Target, a nucleotidyltransferase domain-containing protein: MSAAQKQGVSADTLNKIVEKLVALASPSKIILFGSNARGEATPRSDLDILVIERELTTQHAEALRLGRALRHFMLPIDLVVVSETQFNRYRQVPGTVYYNSQKEGRVLYAQ

Starting nanobody binder, numbered sequentially along its chain: EVQLVESGGGVVQPGGSLRLSCVASRIILGSYATAWYRQTPGNQRDWLATIIITGLLFYADSVKGRFTVSRDNAKNTVYLQMNSLRPEDTALYYCRDAQHDYWGQGTLVTVSS

All structures and effects on binding here are a prediction model's presumably reasonable guesses, not measurements.

## Candidate 1: I53T and T54N

How do I53T and T54N, both in the binder's CDR2 loop, look for binding? Poor; predicted binding deteriorates, so the starting design remains the baseline.

I53 only grazes target R106 and L108, while T54 rests against target A11 and N15 and hydrogen-bonds to the latter. The candidate cannot be placed reliably on the target. Asparagine may fit less well than the compact threonine, but the two changes cannot be judged separately.

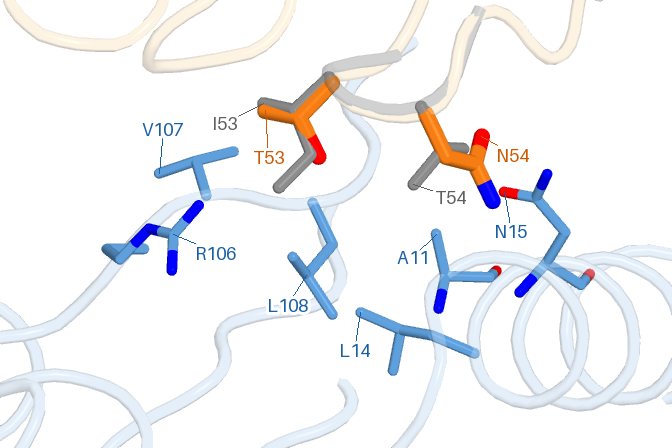
I53T and T54N overlaid on the baseline pose near target A11, N15, R106 and L108, with old side chains gray, new ones orange and target residues blue. In every panel, a dashed line is a polar contact in that particular model; the text goes by what most predictions agree on, which may be fewer bonds.

## Candidate 2: Q99W

What happens to binding in the Q99W variant? It is predicted to go down.

In CDR3, Q99 hydrogen-bonds to the backbone of target G105 and V107. With tryptophan, no dependable binding position emerges. Its bulky ring probably cannot reproduce the bonds of a slender glutamine.

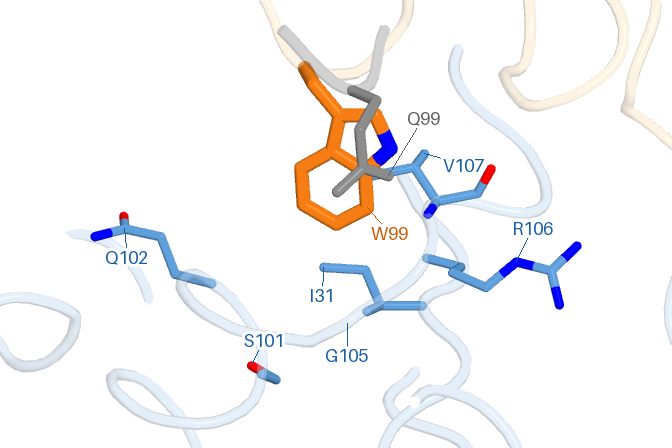
Q99W overlaid on the baseline pose, near target G105, R106 and V107.

## Candidate 3: F58Y

Where does the F58Y variant land relative to the baseline? Below it in predicted binding.

F58 in CDR2 lies against target V18, V22 and Y109, a hydrophobic patch spanning helix and strand. Tyrosine adds just a hydroxyl, which may be costly to bury there, though the candidate's placement is too uncertain to confirm this.

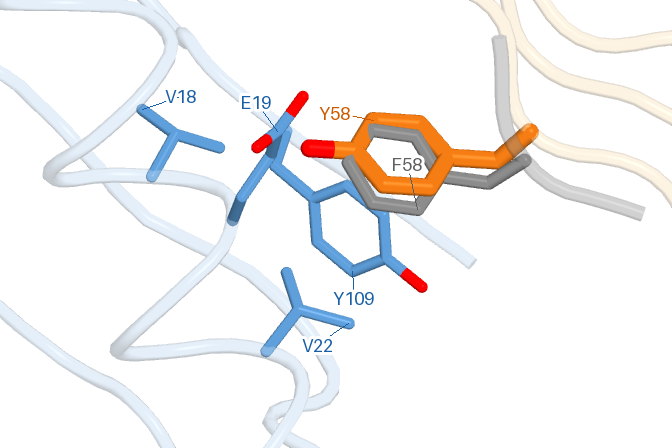
F58Y beside target V18, E19, V22 and Y109.

## Candidate 4: L56M

How does L56M look for binding? Unfavorable; modelled binding weakens.

L56 in CDR2 leans on target helix residues N15 and E19. Methionine is also hydrophobic, but unbranched and more flexible. The candidate has no trustworthy pose, and the old contacts alone do not explain the loss.

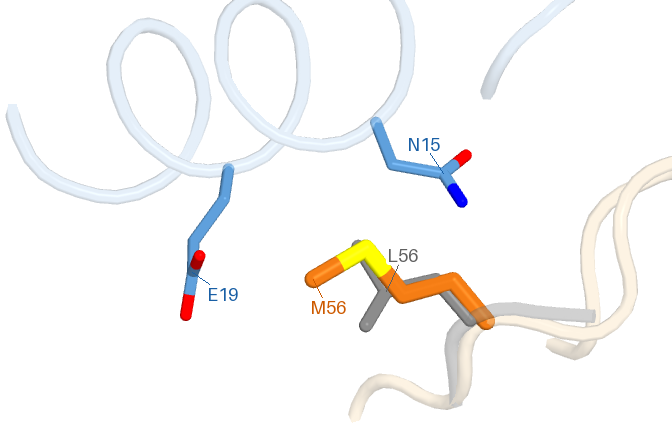
L56M beside target N15 and E19.

## Candidate 5: Q99D

What happens to binding with Q99D? It is expected to fall.

Aspartate is shorter than the glutamine that reaches the backbone of target G105 and V107, and its charged side chain cannot donate a hydrogen bond. Either difference could matter, although the new contacts remain unresolved.

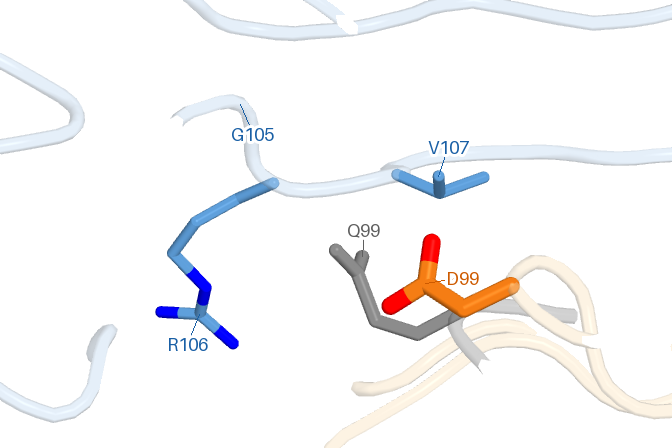
Q99D beside target G105, R106 and V107.

## Candidate 6: I52A

Where does I52A land against the baseline? Below it, according to the prediction.

I52 in CDR2 nestles against target V18, L108 and Y109. Trimming it to a methyl group presumably leaves a gap over this hydrophobic surface, and the binder no longer settles into a clear position.

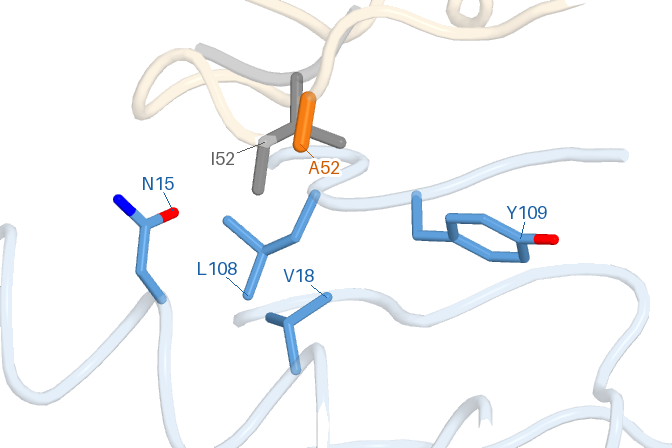
I52A beside target N15, V18, L108 and Y109.

## Candidate 7: I53E and A98S

How do I53E and A98S look together? Poor; computed binding deteriorates.

I53 lightly brushes target R106 and L108, and A98 in CDR3 sits against target V107. Glutamate could in principle pair with the arginine, but no reliable pose supports that. Both changes put polar groups near hydrophobic side chains, and either could be responsible.

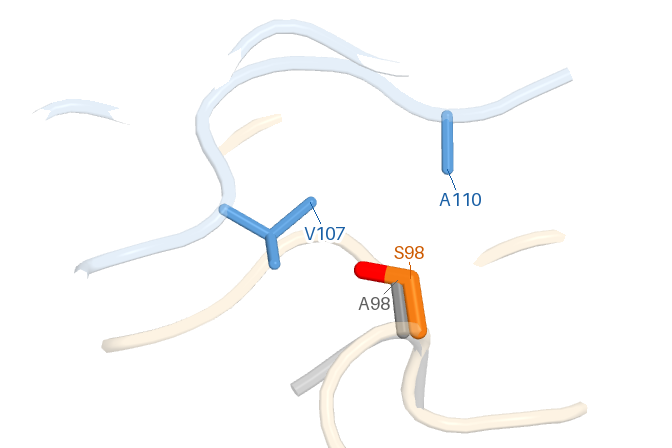
A98S overlaid on the baseline pose, near target V107 and A110.

## Candidate 8: T50Y

What happens to binding in the T50Y variant? It goes down in the prediction.

T50 in CDR2 hydrogen-bonds to the backbone of target A110. Tyrosine carries its hydroxyl much farther out, so it plausibly loses that bond and crowds the target strand. Where this candidate would sit is unclear.

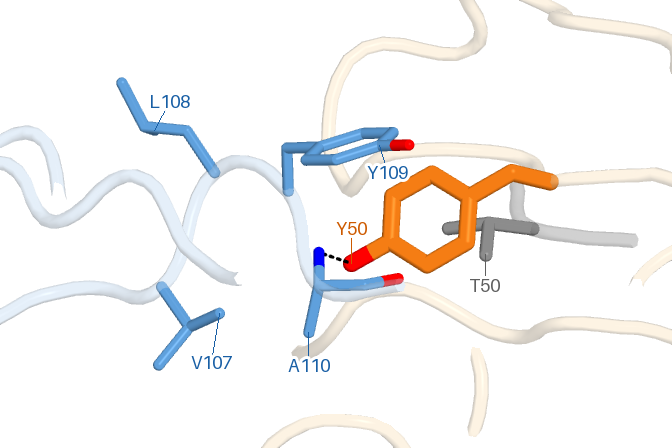
T50Y beside target V107, L108, Y109 and A110.

## Candidate 9: Q99N

Where does Q99N land relative to the baseline? Below it in modelled binding, leaving the starting design in place.

Asparagine keeps glutamine's amide but is one carbon shorter, and it yields no convincing pose. Taken with tryptophan and aspartate, this suggests that bonding to the backbone of target G105 and V107 takes both the amide and glutamine's reach.

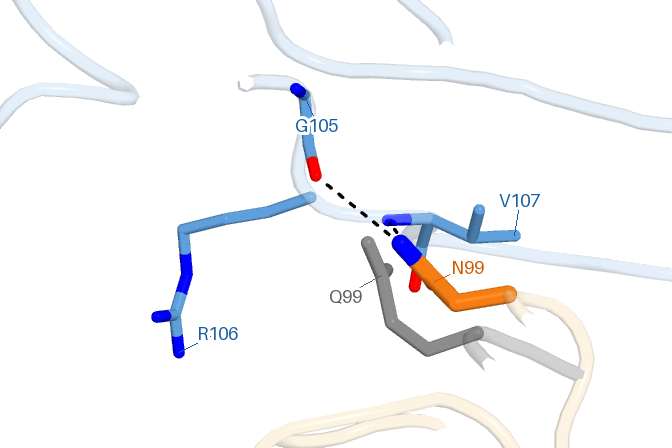
Q99N beside target G105, R106 and V107.

## Candidate 10: S31L

How does S31L look for binding? Promising: predicted binding improves, and L31 joins the baseline.

This CDR1 position makes only glancing contact with target R106, whether it holds serine or leucine. The contacts do not explain the gain, though the larger, nonpolar residue might influence the loop's shape.

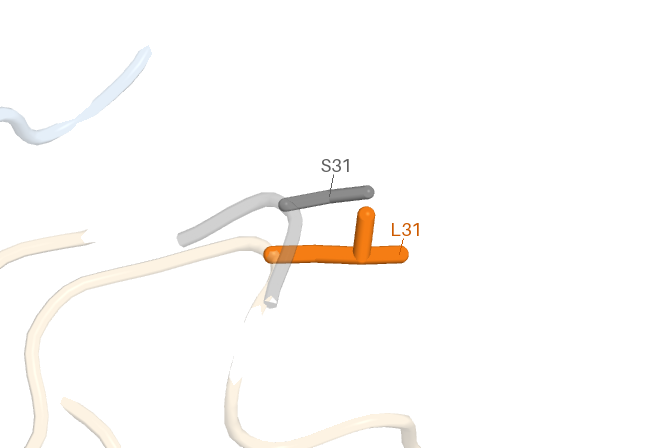
S31L, with no target residue close enough to be drawn.

## Candidate 11: Y32F and I53F

What happens to binding with Y32F and I53F? It is predicted to rise sharply, and both changes are carried forward.

In CDR1, Y32 rests on target R106, whereas F32 has no lasting target contact. In CDR2, I53 merely skims that arginine, while F53 lies against target L14, R106 and L108. The backbone of binder A98 also gains a hydrogen bond to target K29. The ring at 53 may help by bridging helix and strand, but neither change is tested alone.

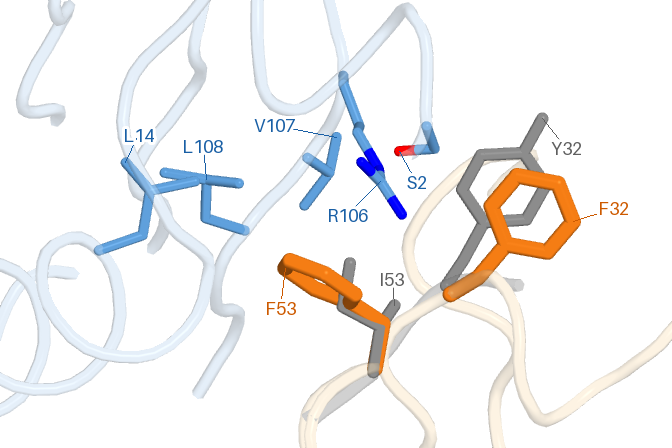
Y32F and I53F with target S2, L14, R106 and L108.

## Candidate 12: A33V

Where does A33V land relative to the baseline? Above it in predicted binding, so the baseline now carries S31L, Y32F, A33V and I53F.

A33 in CDR1 hardly reaches target V107, L108 and Y109, but valine sits snugly against them. Its extra methyl groups probably fill spare room along this hydrophobic strand.

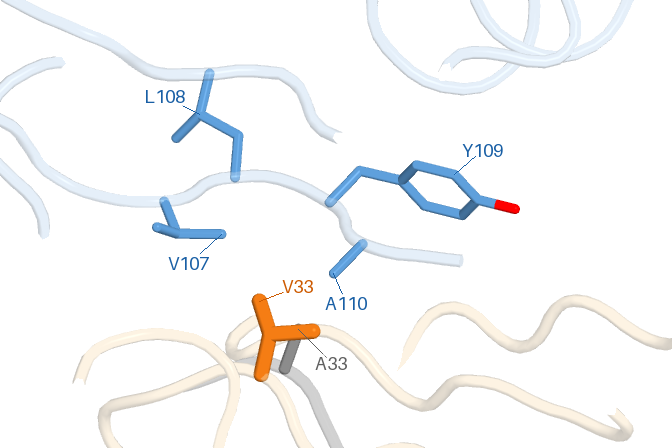
A33V beside target V107, L108, Y109 and A110.

## Candidate 13: T54V and R96K

How do T54V and R96K look for binding? Poor; modelled binding declines, and neither is kept.

Valine still touches target N15 but lacks the hydroxyl that threonine bonds with. In CDR3, R96 lies near the like-charged target K29, while K96 makes no consistent contact. Binder F53 also loses target S2 and L14, and binder F58 loses target V18. These losses may outweigh any relief from repulsion, though the changes' separate effects are unknown.

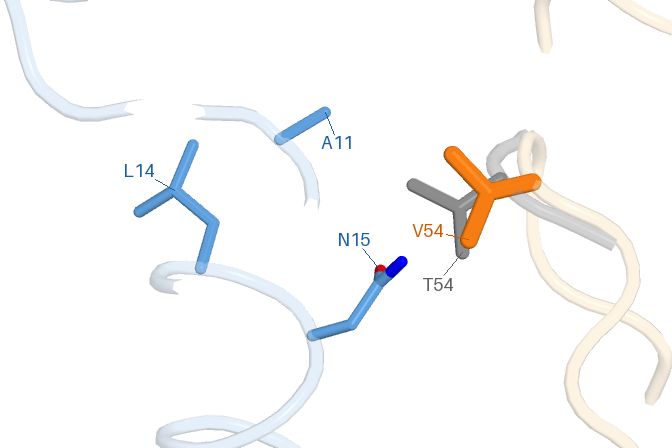
T54V beside target A11, L14 and N15.

## Candidate 14: F53H and F58T

What happens to binding with F53H and F58T? It is expected to drop, so the baseline stands.

Baseline F53 contacts target S2, L14 and L108, whereas histidine just brushes target R106. F58 covers target V18, E19, V22 and Y109; threonine retains only Y109, adding a hydrogen bond to it. Binder L56 also slips off target N15. The new bond apparently cannot repay the combined loss of packing.

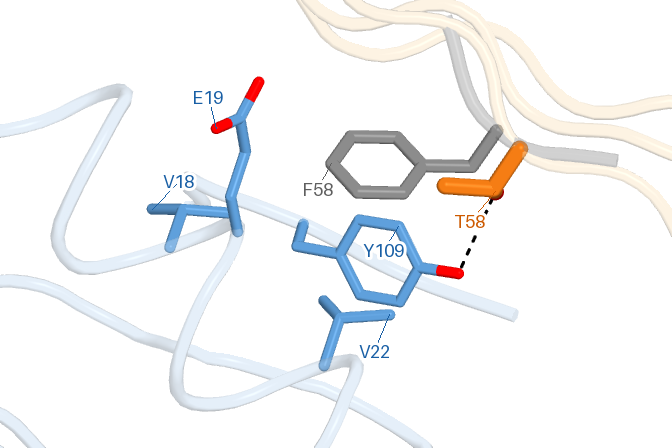
F58T beside target V18, E19, V22 and Y109.

## Candidate 15: F58R

Where does F58R land against the baseline? Below it in computed binding.

Arginine keeps contact with target V22 and Y109 but gives up V18 and E19, forming no salt bridge with that glutamate. Binder F53 also loses target S2. A flexible, charged chain seems a poor substitute for a nonpolar ring on this patch.

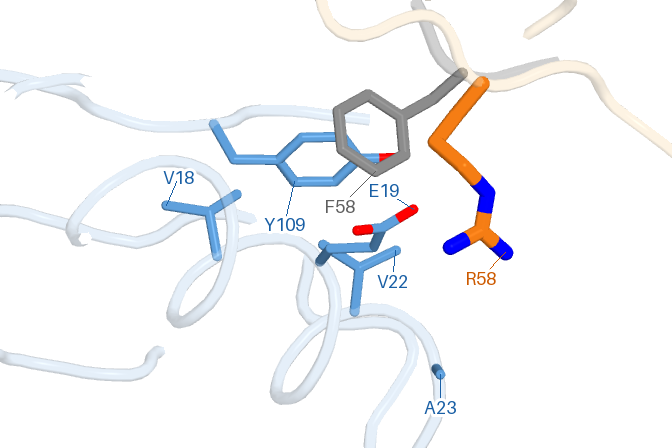
F58R beside target V18, E19, V22 and Y109.

## Candidate 16: F32Y and L56S

How do F32Y and L56S look for binding? Unremarkable, with predicted binding about unchanged and neither adopted.

Neither ring at binder position 32 holds a steady target contact. S56 trades leucine's packing against target N15 and E19 for a hydrogen bond to N15, and binder T54 gains contact with target A11. Meanwhile, binder L31 loses the backbone hydrogen bond it makes to target R106 in this baseline, and binder F53 and F58 lose target S2 and V18, respectively. Gains and losses may roughly cancel.

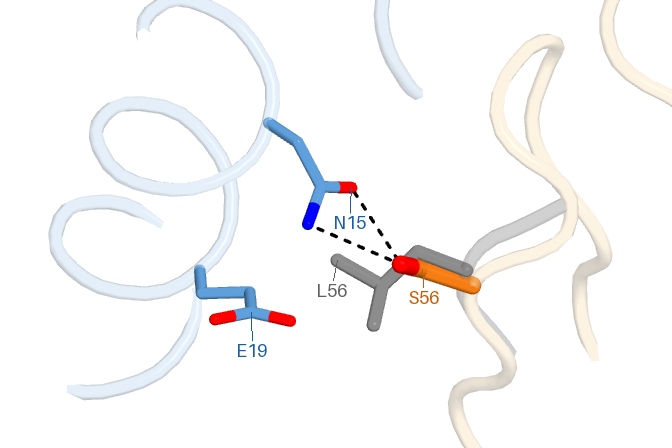
L56S beside target N15 and E19.

## Candidate 17: F32W

What happens to binding in the F32W variant? It is predicted to stay about level, and the baseline keeps F32.

The larger tryptophan reaches target R106, where phenylalanine has no stable contact. Aromatic rings often pair well with arginine, but this added contact appears to contribute little.

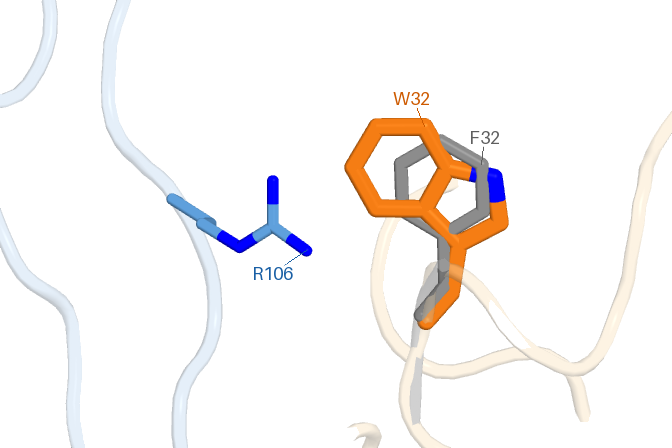
F32W beside target R106.

## Candidate 18: F58E

Where does F58E land relative to the baseline? Below it in the prediction, so F58 stays.

Glutamate still touches target V22 and Y109, but it loses target V18 and brings a negative charge near target E19. New contacts from binder F53 to target R106 and from binder L56 to target V18 do not make up the difference. Repulsion may contribute, but since arginine and tyrosine also fare worse, the shared problem is probably polarity on a hydrophobic patch.

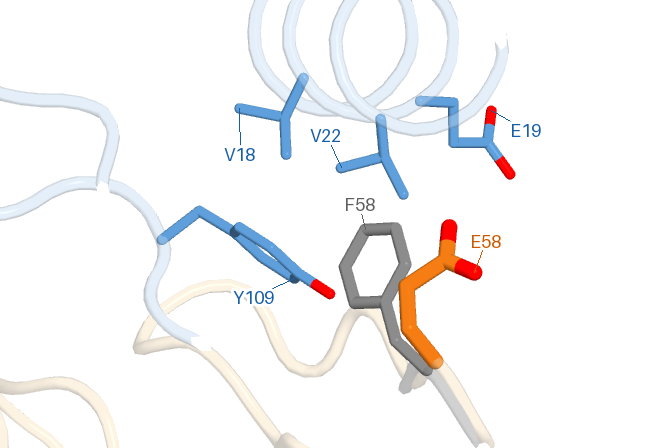
F58E beside target V18, E19, V22 and Y109.

## Candidate 19: L31Y and F53I

How do L31Y and F53I look for binding? Neutral; modelled binding is about the same, and the baseline is retained.

Y31 keeps the hydrogen bond to target R106, which uses the binder's backbone and so need not depend on the side chain. I53 gives up the ring's contacts with target S2, L14 and L108 and only grazes target R106. The contacts do not explain why this costs so little. Tyrosine may compensate, or F53 may matter less than its packing suggests.

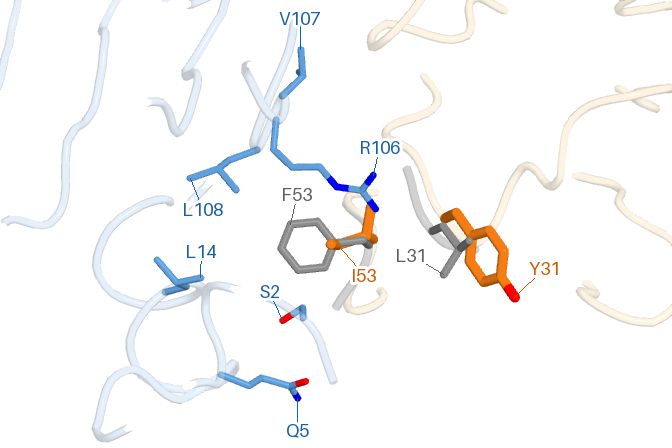
L31Y and F53I with target S2, L14, R106 and L108.

## What the target wants

The best design overall carries S31L, Y32F, A33V and I53F. Its predicted binding is far better than the starting design's, and its interface is modelled with confidence.

Final sequence: EVQLVESGGGVVQPGGSLRLSCVASRIILGLFVTAWYRQTPGNQRDWLATIIFTGLLFYADSVKGRFTVSRDNAKNTVYLQMNSLRPEDTALYYCRDAQHDYWGQGTLVTVSS

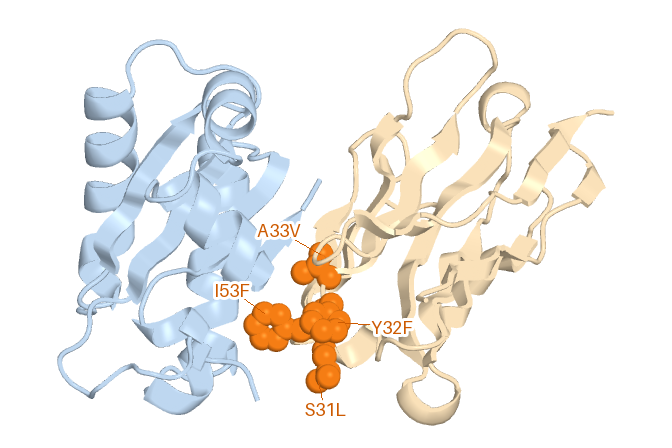
The whole final complex, with the target pale blue, the binder pale orange and side chains that differ from the start as orange spheres.

The predictions favor nonpolar cover for the target's V107 to Y109 strand and the neighboring helix. On the binder, that means valine at 33, isoleucine rather than alanine at 52, and phenylalanine at 58. Binder F53 extends the cover to target L14, although its individual benefit is unproven.

They also favor keeping well-placed polar groups: binder Q99 for the backbone of target G105 and V107, binder T50 for the backbone of target A110 and, on evidence from paired changes only, binder T54 for target N15. Target K29 forms a salt bridge with binder D101 and a hydrogen bond with the backbone of binder A98, while framework residues Y37 and W47 rest on target Q111; none of these is tested alone.

Binder position 32 appears tolerant of different aromatic rings, and 31 accepts leucine or, in one pairing, tyrosine. At 56, leucine is a reasonable default, with serine tolerated in a pair and methionine disfavored. The predictions argue most clearly against polar or charged groups at 58, a bulky ring at 50, a cavity at 52 and replacing the glutamine at 99.